# Designing a nanobody against a sea cucumber CARD protein

The target is a CARD domain-containing protein from the sea cucumber Holothuria leucospilota, and the sequence used may be just one domain of it.

Target sequence: MAMTPEQRRVLDLALPMLRQDLDVYRCLPVLIAENLLSDDDIDVLVAEPVRSLRVIKFIRILQQRGSRAYDVFLNILRQLEGASHLADHITELHESLILEANPLPPPRTVNITVSGYDAHNDGDVMLTIFIIVL

The binder is a nanobody of 118 residues, starting from this sequence: QVQLVESGGGLVRPGGSLRLSCAASGSLSGIVYIGWYRQAPGKQRELVARIFSSGRTNYADSVKGRFTISRDNAKNAVYLQMNSLKPEDTAVYYCNALKNDGIYTKYWGQGTQVTVSS

Folding the sequences together gives this model.
Amino acid sequence: MAMTPEQRRVLDLALPMLRQDLDVYRCLPVLIAENLLSDDDIDVLVAEPVRSLRVIKFIRILQQRGSRAYDVFLNILRQLEGASHLADHITELHESLILEANPLPPPRTVNITVSGYDAHNDGDVMLTIFIIVL
Amino acid sequence: QVQLVESGGGLVRPGGSLRLSCAASGSLSGIVYIGWYRQAPGKQRELVARIFSSGRTNYADSVKGRFTISRDNAKNAVYLQMNSLKPEDTAVYYCNALKNDGIYTKYWGQGTQVTVSS
């Protein structure tokens, strides 16, 4: 199953934080064990001495390895010490893209009208209360 | 700083079995996997099977159900049991390890010949 356009875009949007904070080398053992990286992928990543370029190469490779690679990557970030904020960032970006594509209905106001009788004016008295329904 | 020594190769008829051994020595902390690659004449080296420090295994599709990789931690040895051998399995088999001790390094044995022929 190919990585979805939304998942690929989320990874593109996350690149600035990933370039700053991601340690690609700590991600590799699990991805290799899950058979998500080819031998060529491993060689390209371990041969890149510039950390920021290694992150870019890693994300580009990951984007070509399917939707399961996205899920495994998030799980790795949740498990690595000091990396859970990256998983949170990716999750928040994904949720923002979902909301952008499918906006929530606007909040609705429910009017509750309470009627009473005011003997002083020999008439009905109306009170309207606005309640926001999310 | 990791030495890998293969043994157990040889000549066998189709349908036969062999067991390859890989003895690992040296600085073994940080090993990610130990496994087997093979190279037939005129072909690129290909993964056969590997076993991760977690115990997880990977197999090439061409050997699934016929080959079994296993590990003996007491002996620092990895084994490849090869059953139902076919002429297509003829190759030099190399033990390989991937180690991470801050940088990733691959280690290779010298290889052992496996020949499957009538």

The site on the target is mostly helical. Tyr25, Leu28, Pro29, Ile32, Ala33, Ile42 and Val46 supply hydrophobic surface, Glu34, Asp39 and Asp43 supply negative charge, and Asn35 and Leu37 sit in loops. Numbering runs sequentially along each chain, without an antibody scheme.

Nothing here is measured: every structure and every effect on binding is a prediction. Each design makes substitutions in the best nanobody so far, called the template, and is compared with it.

1. If only improvements earn a place, does p.Tyr104Trp qualify? It doesn't; predicted binding goes down. Tyr104, in the binder's CDR3 loop, packs against target Tyr25, Leu28 and Val46 and hydrogen-bonds to the backbone of Tyr25. Tryptophan keeps the packing and reaches target Pro29, but loses the hydrogen bond. The extra surface apparently cannot make up for it.

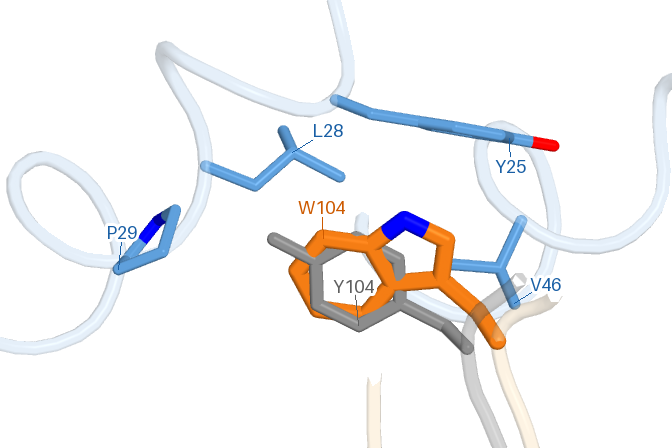
p.Tyr104Trp beside target Tyr25, Leu28, Pro29 and Val46, with the old side chain gray, the new one orange and the target's residues blue. These views use one predicted model apiece and draw its polar contacts as dashes; the discussion ignores those that don't recur across predictions.

2. Is it true that p.Lys106Arg would favor binding? True, by prediction, and this design becomes the template. In CDR3, Lys106 forms a salt bridge with target Asp43, while arginine pairs with target Asp39 as well. Its longer reach and broad guanidinium group probably suit the spacing of these acids.

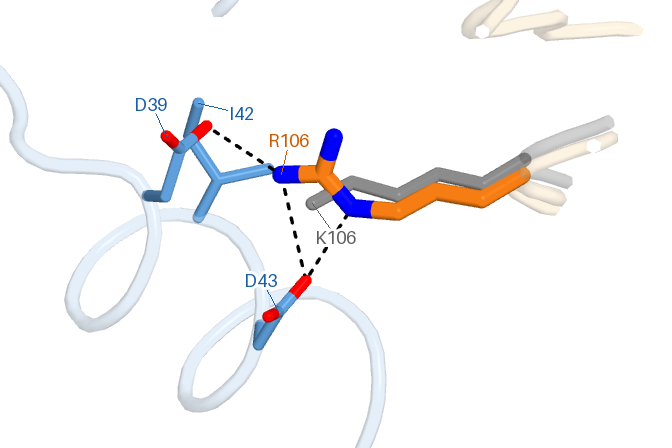
p.Lys106Arg beside target Asp39, Ile42 and Asp43.

3. Do p.Tyr33Ile, p.Arg50Trp and p.Gly102Ile together represent an improvement? No, a large predicted regression, with no reliable binding pose. In the template, Tyr33 of CDR1 packs against target Ile32. Arg50 of CDR2 hydrogen-bonds to that residue's backbone and pairs with target Asp39, and Gly102 of CDR3 grazes target Tyr25. Losing the charge is a plausible cause, but this design cannot separate the substitutions.

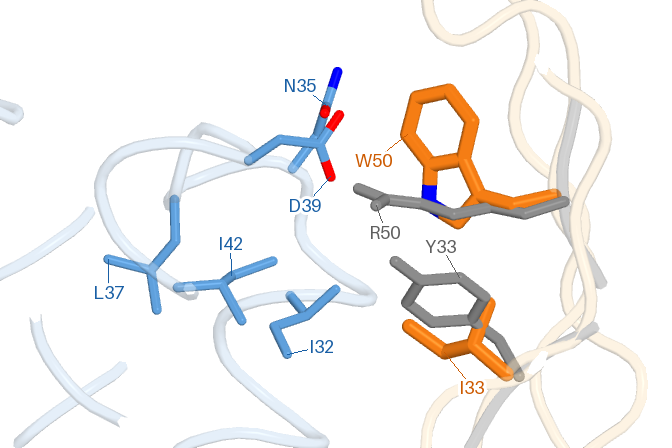
p.Arg50Trp and p.Tyr33Ile, laid onto the template's pose, near target Ile32, Leu37 and Asp39.

4. Is complex formation favored or disfavored by p.Tyr104Phe? Strongly disfavored, in the prediction. The CDR3 ring still lies against target Tyr25, Leu28 and Val46, but the hydrogen bond to the Tyr25 backbone disappears. Phenylalanine is simply tyrosine without its hydroxyl, so that small polar group seems to be worth a great deal.

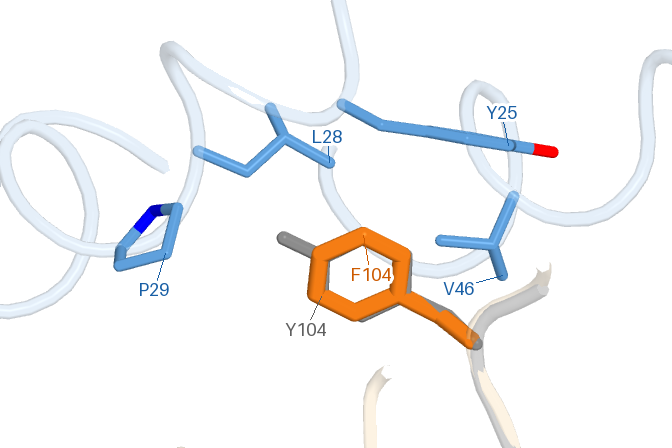
p.Tyr104Phe beside target Tyr25, Leu28, Pro29 and Val46.

5. What does p.Phe52Leu do to binding? It is predicted to impair it. Phe52 in CDR2 rests on target Ile32 and Ala33, and so does leucine, so the contacts alone don't explain the loss. A flat ring may cover this hydrophobic patch more fully than a smaller, branched chain.

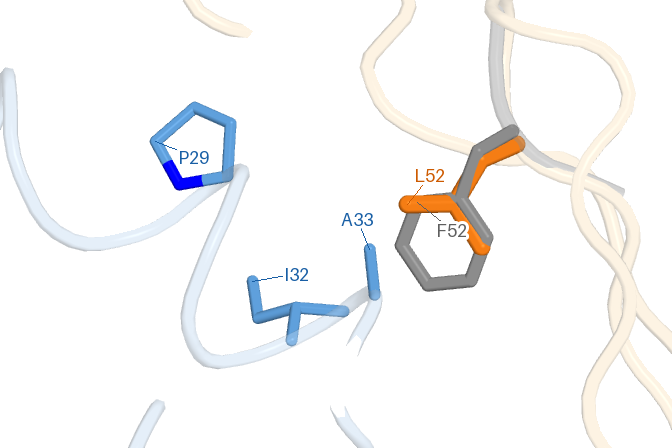
p.Phe52Leu beside target Pro29, Ile32 and Ala33.

6. Does the combination of p.Arg50Lys, p.Leu98Ile and p.Arg106Leu qualify as a gain? It doesn't; predicted binding drops sharply, and no dependable pose emerges. The binder's Arg50 and Arg106 both engage target Asp39, with Arg106 also reaching Asp43, while Leu98 in CDR3 only brushes target Ile32 and Ile42. Shortening one basic side chain and removing the other's charge could leave the acids poorly matched, though no single substitution can be blamed.

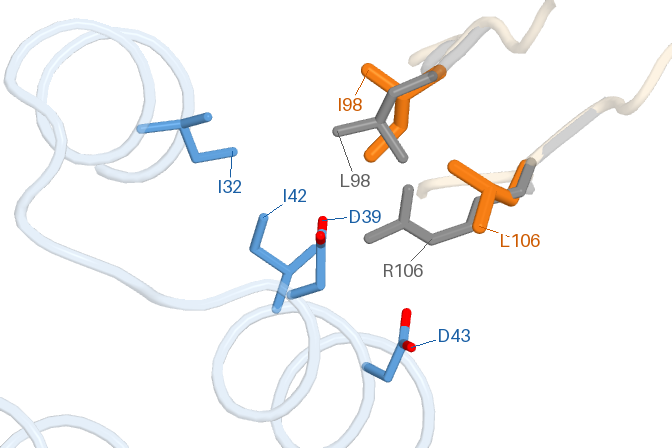
p.Arg106Leu and p.Leu98Ile, laid onto the template's pose, near target Ile32, Asp39, Ile42 and Asp43.

7. True or false: would p.Tyr104Gln favor binding? False; it is expected to disfavor it heavily, and the complex has no trustworthy pose. Glutamine can donate a hydrogen bond, but it lacks the ring that the binder's tyrosine lays against target Tyr25, Leu28 and Val46. Polarity alone does not appear to be enough.

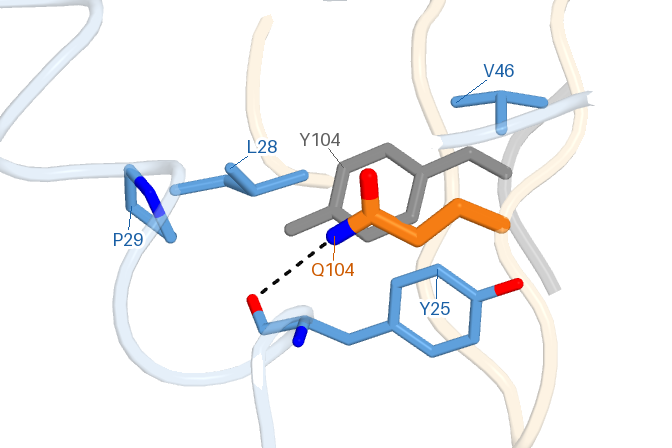
p.Tyr104Gln with target Tyr25, Leu28, Pro29 and Val46.

8. Does the p.Val32Thr variant improve on the template? No; predicted binding is about the same, and valine stays. Val32 in CDR1 packs against target Pro29, and threonine does likewise. The side chains have nearly the same shape, which suggests that this contact tolerates a hydroxyl without profiting from it.

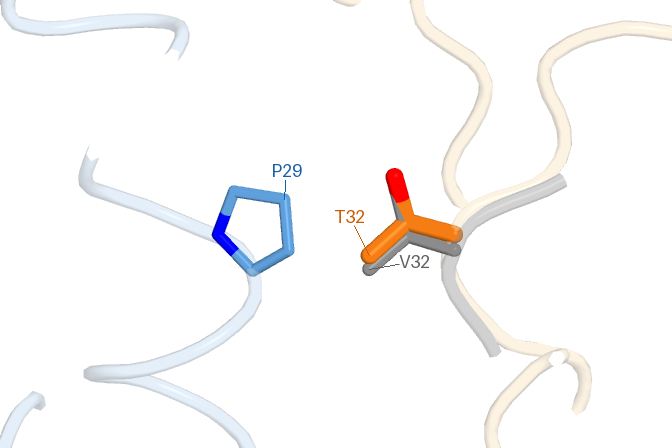
p.Val32Thr beside target Pro29.

9. Does p.Leu98Val favor or disfavor the complex? It is predicted to disfavor it strongly. Leu98 in CDR3 makes only glancing contact with target Ile32 and Ile42, and the shorter valine makes no consistent contact at all. So small a change in contacts hardly explains the penalty. Leucine may fill space or support neighboring binder side chains in a way valine cannot.

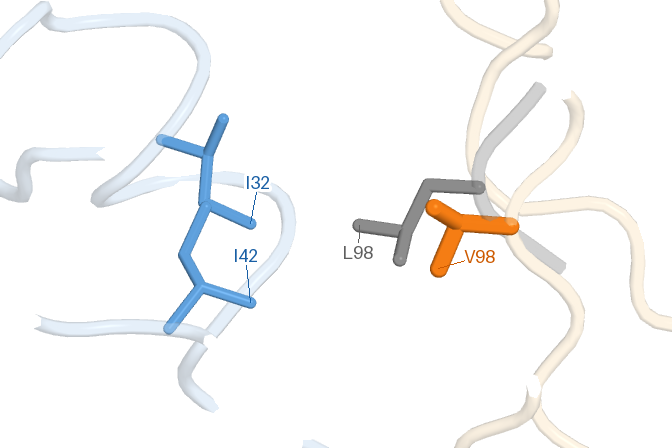
p.Leu98Val with target Ile32 and Ile42.

10. How does p.Tyr104Leu affect binding? It greatly impairs it, in the model. Leucine preserves the packing against target Tyr25, Leu28 and Val46 but cannot make the hydrogen bond. Elsewhere in CDR3, Leu98 settles against target Ile42 and Asn100 against target Tyr25, without rescuing the design. Taken together, the substitutions at 104 suggest that both ring and hydroxyl matter.

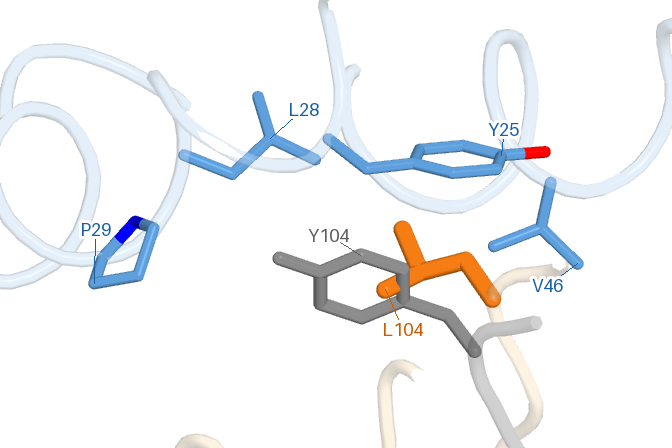
p.Tyr104Leu beside target Tyr25, Leu28, Pro29 and Val46.

11. With room only for improvements, does p.Tyr33Phe make the cut? It does; predicted binding goes up, and this is the new template. Either ring at this CDR1 position packs against target Ile32, so the contacts don't show why. Unlike the binder's Tyr104, Tyr33 has no hydrogen bond to the target, and dropping its hydroxyl may avoid the cost of burying an unpaired polar group.

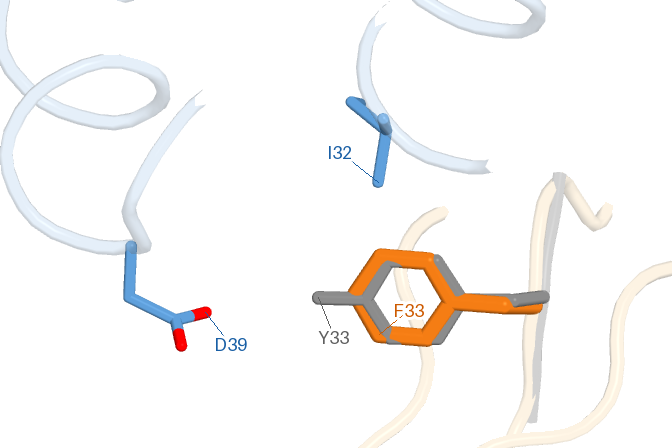
p.Tyr33Phe beside target Ile32 and Asp39.

12. Would it be true to say that p.Leu98Phe favors binding? No; the prediction is essentially unchanged, and leucine is retained. Phenylalanine turns CDR3's light touch on target Ile32 and Ile42 into real packing, and extends it to target Val46. This position seems to accept extra bulk more readily than a cut to valine, but more contact brings no evident gain.

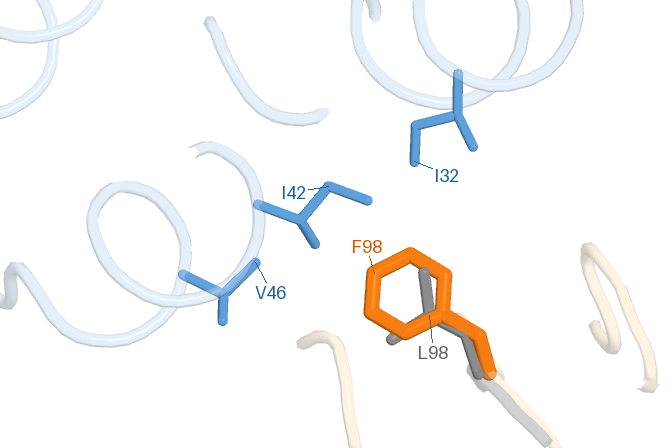
p.Leu98Phe beside target Ile32, Ile42 and Val46.

13. Is p.Arg50Trp on its own an improvement? No, it is a large computed regression that leaves the pose uncertain. Tryptophan cannot reproduce the CDR2 arginine's salt bridge with target Asp39, and its rigid bulk may not fit where arginine hydrogen-bonds to the target's Ile32 backbone. This substitution could account for design 3's result, though that does not clear the others made with it.

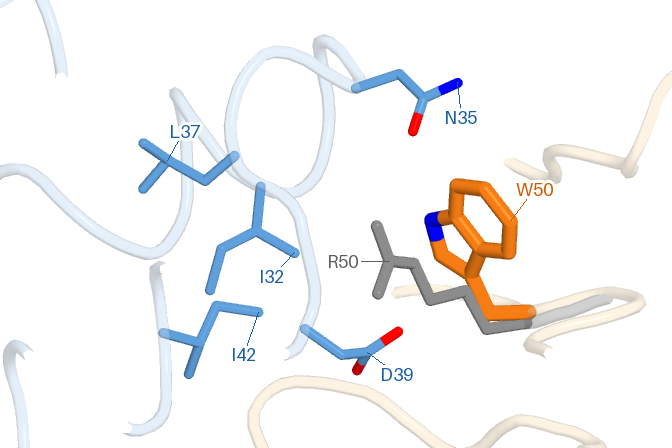
p.Arg50Trp, laid onto the template's pose, near target Ile32, Asn35, Leu37 and Asp39.

14. With Phe33 now in the binder, is complex formation favored or disfavored by p.Phe52Leu? Disfavored, according to the prediction. Leucine again packs against target Ile32 and Ala33, and this time Asn58, also in CDR2, loses its hydrogen bond to the target's Ala33 backbone. A loss on both templates strengthens the case for a ring at 52.

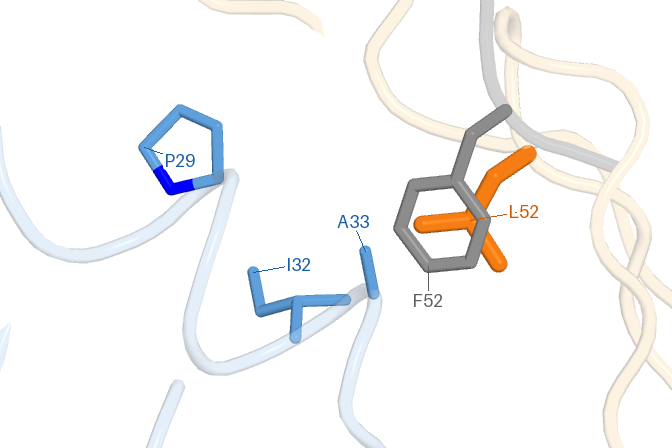
p.Phe52Leu with target Pro29, Ile32 and Ala33.

15. What is the effect of p.Arg106Tyr? Modelled binding is severely impaired, and no convincing pose is found. The CDR3 arginine forms salt bridges with target Asp39 and Asp43, which a neutral tyrosine cannot do. Although it is long and has a polar tip, it seems a poor stand-in for positive charge.

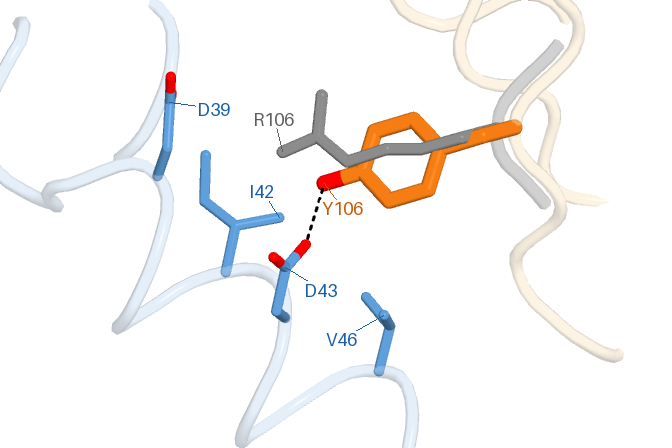
p.Arg106Tyr with target Asp39, Ile42, Asp43 and Val46.

16. Does p.Arg106Lys earn a place as an improvement? It doesn't; predicted binding goes down. Returning to the original CDR3 lysine keeps the salt bridge with target Asp43 and gives up the one with target Asp39, mirroring design 2. The penalty is milder than with tyrosine, suggesting that charge matters most and arginine's reach adds to it.

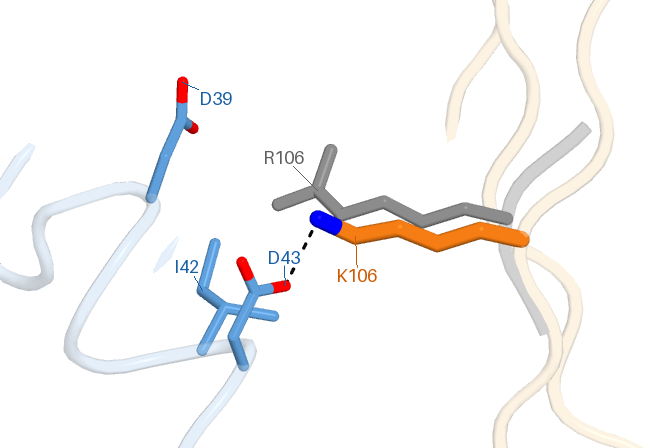
p.Arg106Lys beside target Asp39, Ile42 and Asp43.

17. Is it true or false that p.Gly102Leu would favor binding? False; it is predicted to disfavor it greatly. Like glycine, leucine only skims target Tyr25, but contacts shift elsewhere. The binder's Val32 leaves target Pro29 while Tyr104 gains contact with it, and the binder's Asn58 loses its hydrogen bond to target Ala33 and packs against target Asn35. Glycine may allow a CDR3 backbone shape that leucine resists.

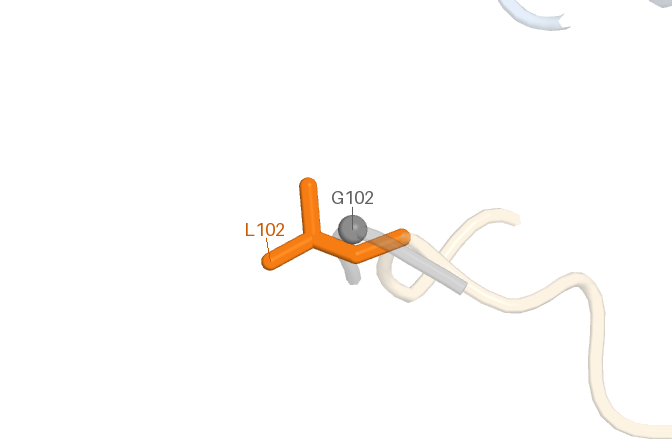
p.Gly102Leu, with no target residue close enough to be drawn.

18. Do p.Ser54Thr, p.Arg56Lys and p.Asn100Phe together represent an improvement? Yes, a predicted improvement, and all three are carried forward. In CDR2, neither serine nor threonine at 54 holds a steady contact, and Lys56 keeps arginine's packing on target Ala33 and salt bridge with target Glu34. In CDR3, Phe100 packs against target Tyr25, which asparagine only grazed. That aromatic contact is a plausible source of the gain, but no design isolates it.

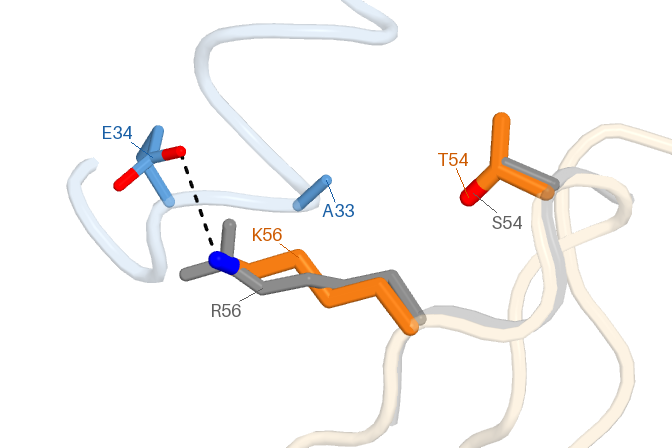
p.Arg56Lys and p.Ser54Thr with target Ala33 and Glu34.

Design 18 is the best overall, carrying p.Tyr33Phe, p.Ser54Thr, p.Arg56Lys, p.Asn100Phe and p.Lys106Arg. It is predicted to bind far better than the starting nanobody, with a confidently modelled interface.

Final sequence: QVQLVESGGGLVRPGGSLRLSCAASGSLSGIVFIGWYRQAPGKQRELVARIFSTGKTNYADSVKGRFTISRDNAKNAVYLQMNSLKPEDTAVYYCNALKFDGIYTRYWGQGTQVTVSS

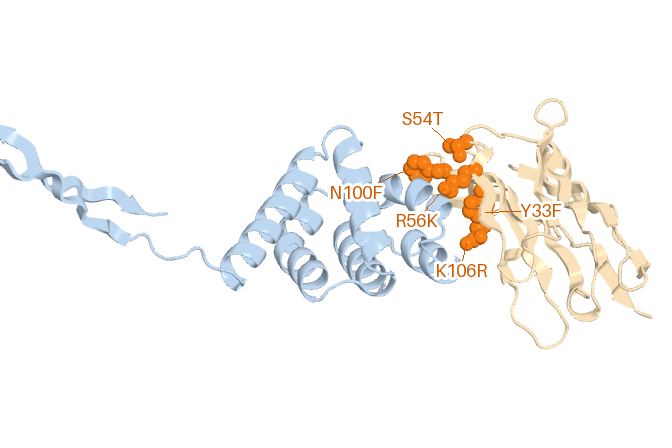
The whole final complex, with the target pale blue, the binder pale orange and the side chains that differ from the start shown as orange spheres.

So what does this target want from a binder? Opposite its acids, the predictions favor positive charge: arginine at binder position 106 to span target Asp39 and Asp43, and arginine at 50 to engage Asp39 and the Ile32 backbone. The binder's framework Tyr37 also hydrogen-bonds to Asp39, and Asn58 to the target's Ala33 backbone, though neither was varied. At binder position 56, both arginine and lysine pair with target Glu34.

Over the hydrophobic surface, the predictions favor aromatic rings. Binder position 104 wants tyrosine, which both packs against target Tyr25, Leu28 and Val46 and hydrogen-bonds to the Tyr25 backbone. Phenylalanine is preferred at binder positions 33 and 52, around target Ile32 and Ala33, and may help at 100, against target Tyr25. There is some latitude at binder position 32, which takes valine or threonine, and at 98, which takes leucine or phenylalanine.

The predictions argue against replacing the binder's Tyr104, putting neutral aromatics in place of Arg50 or Arg106, shrinking Phe52 to leucine or Leu98 to valine, and swapping Gly102 for leucine.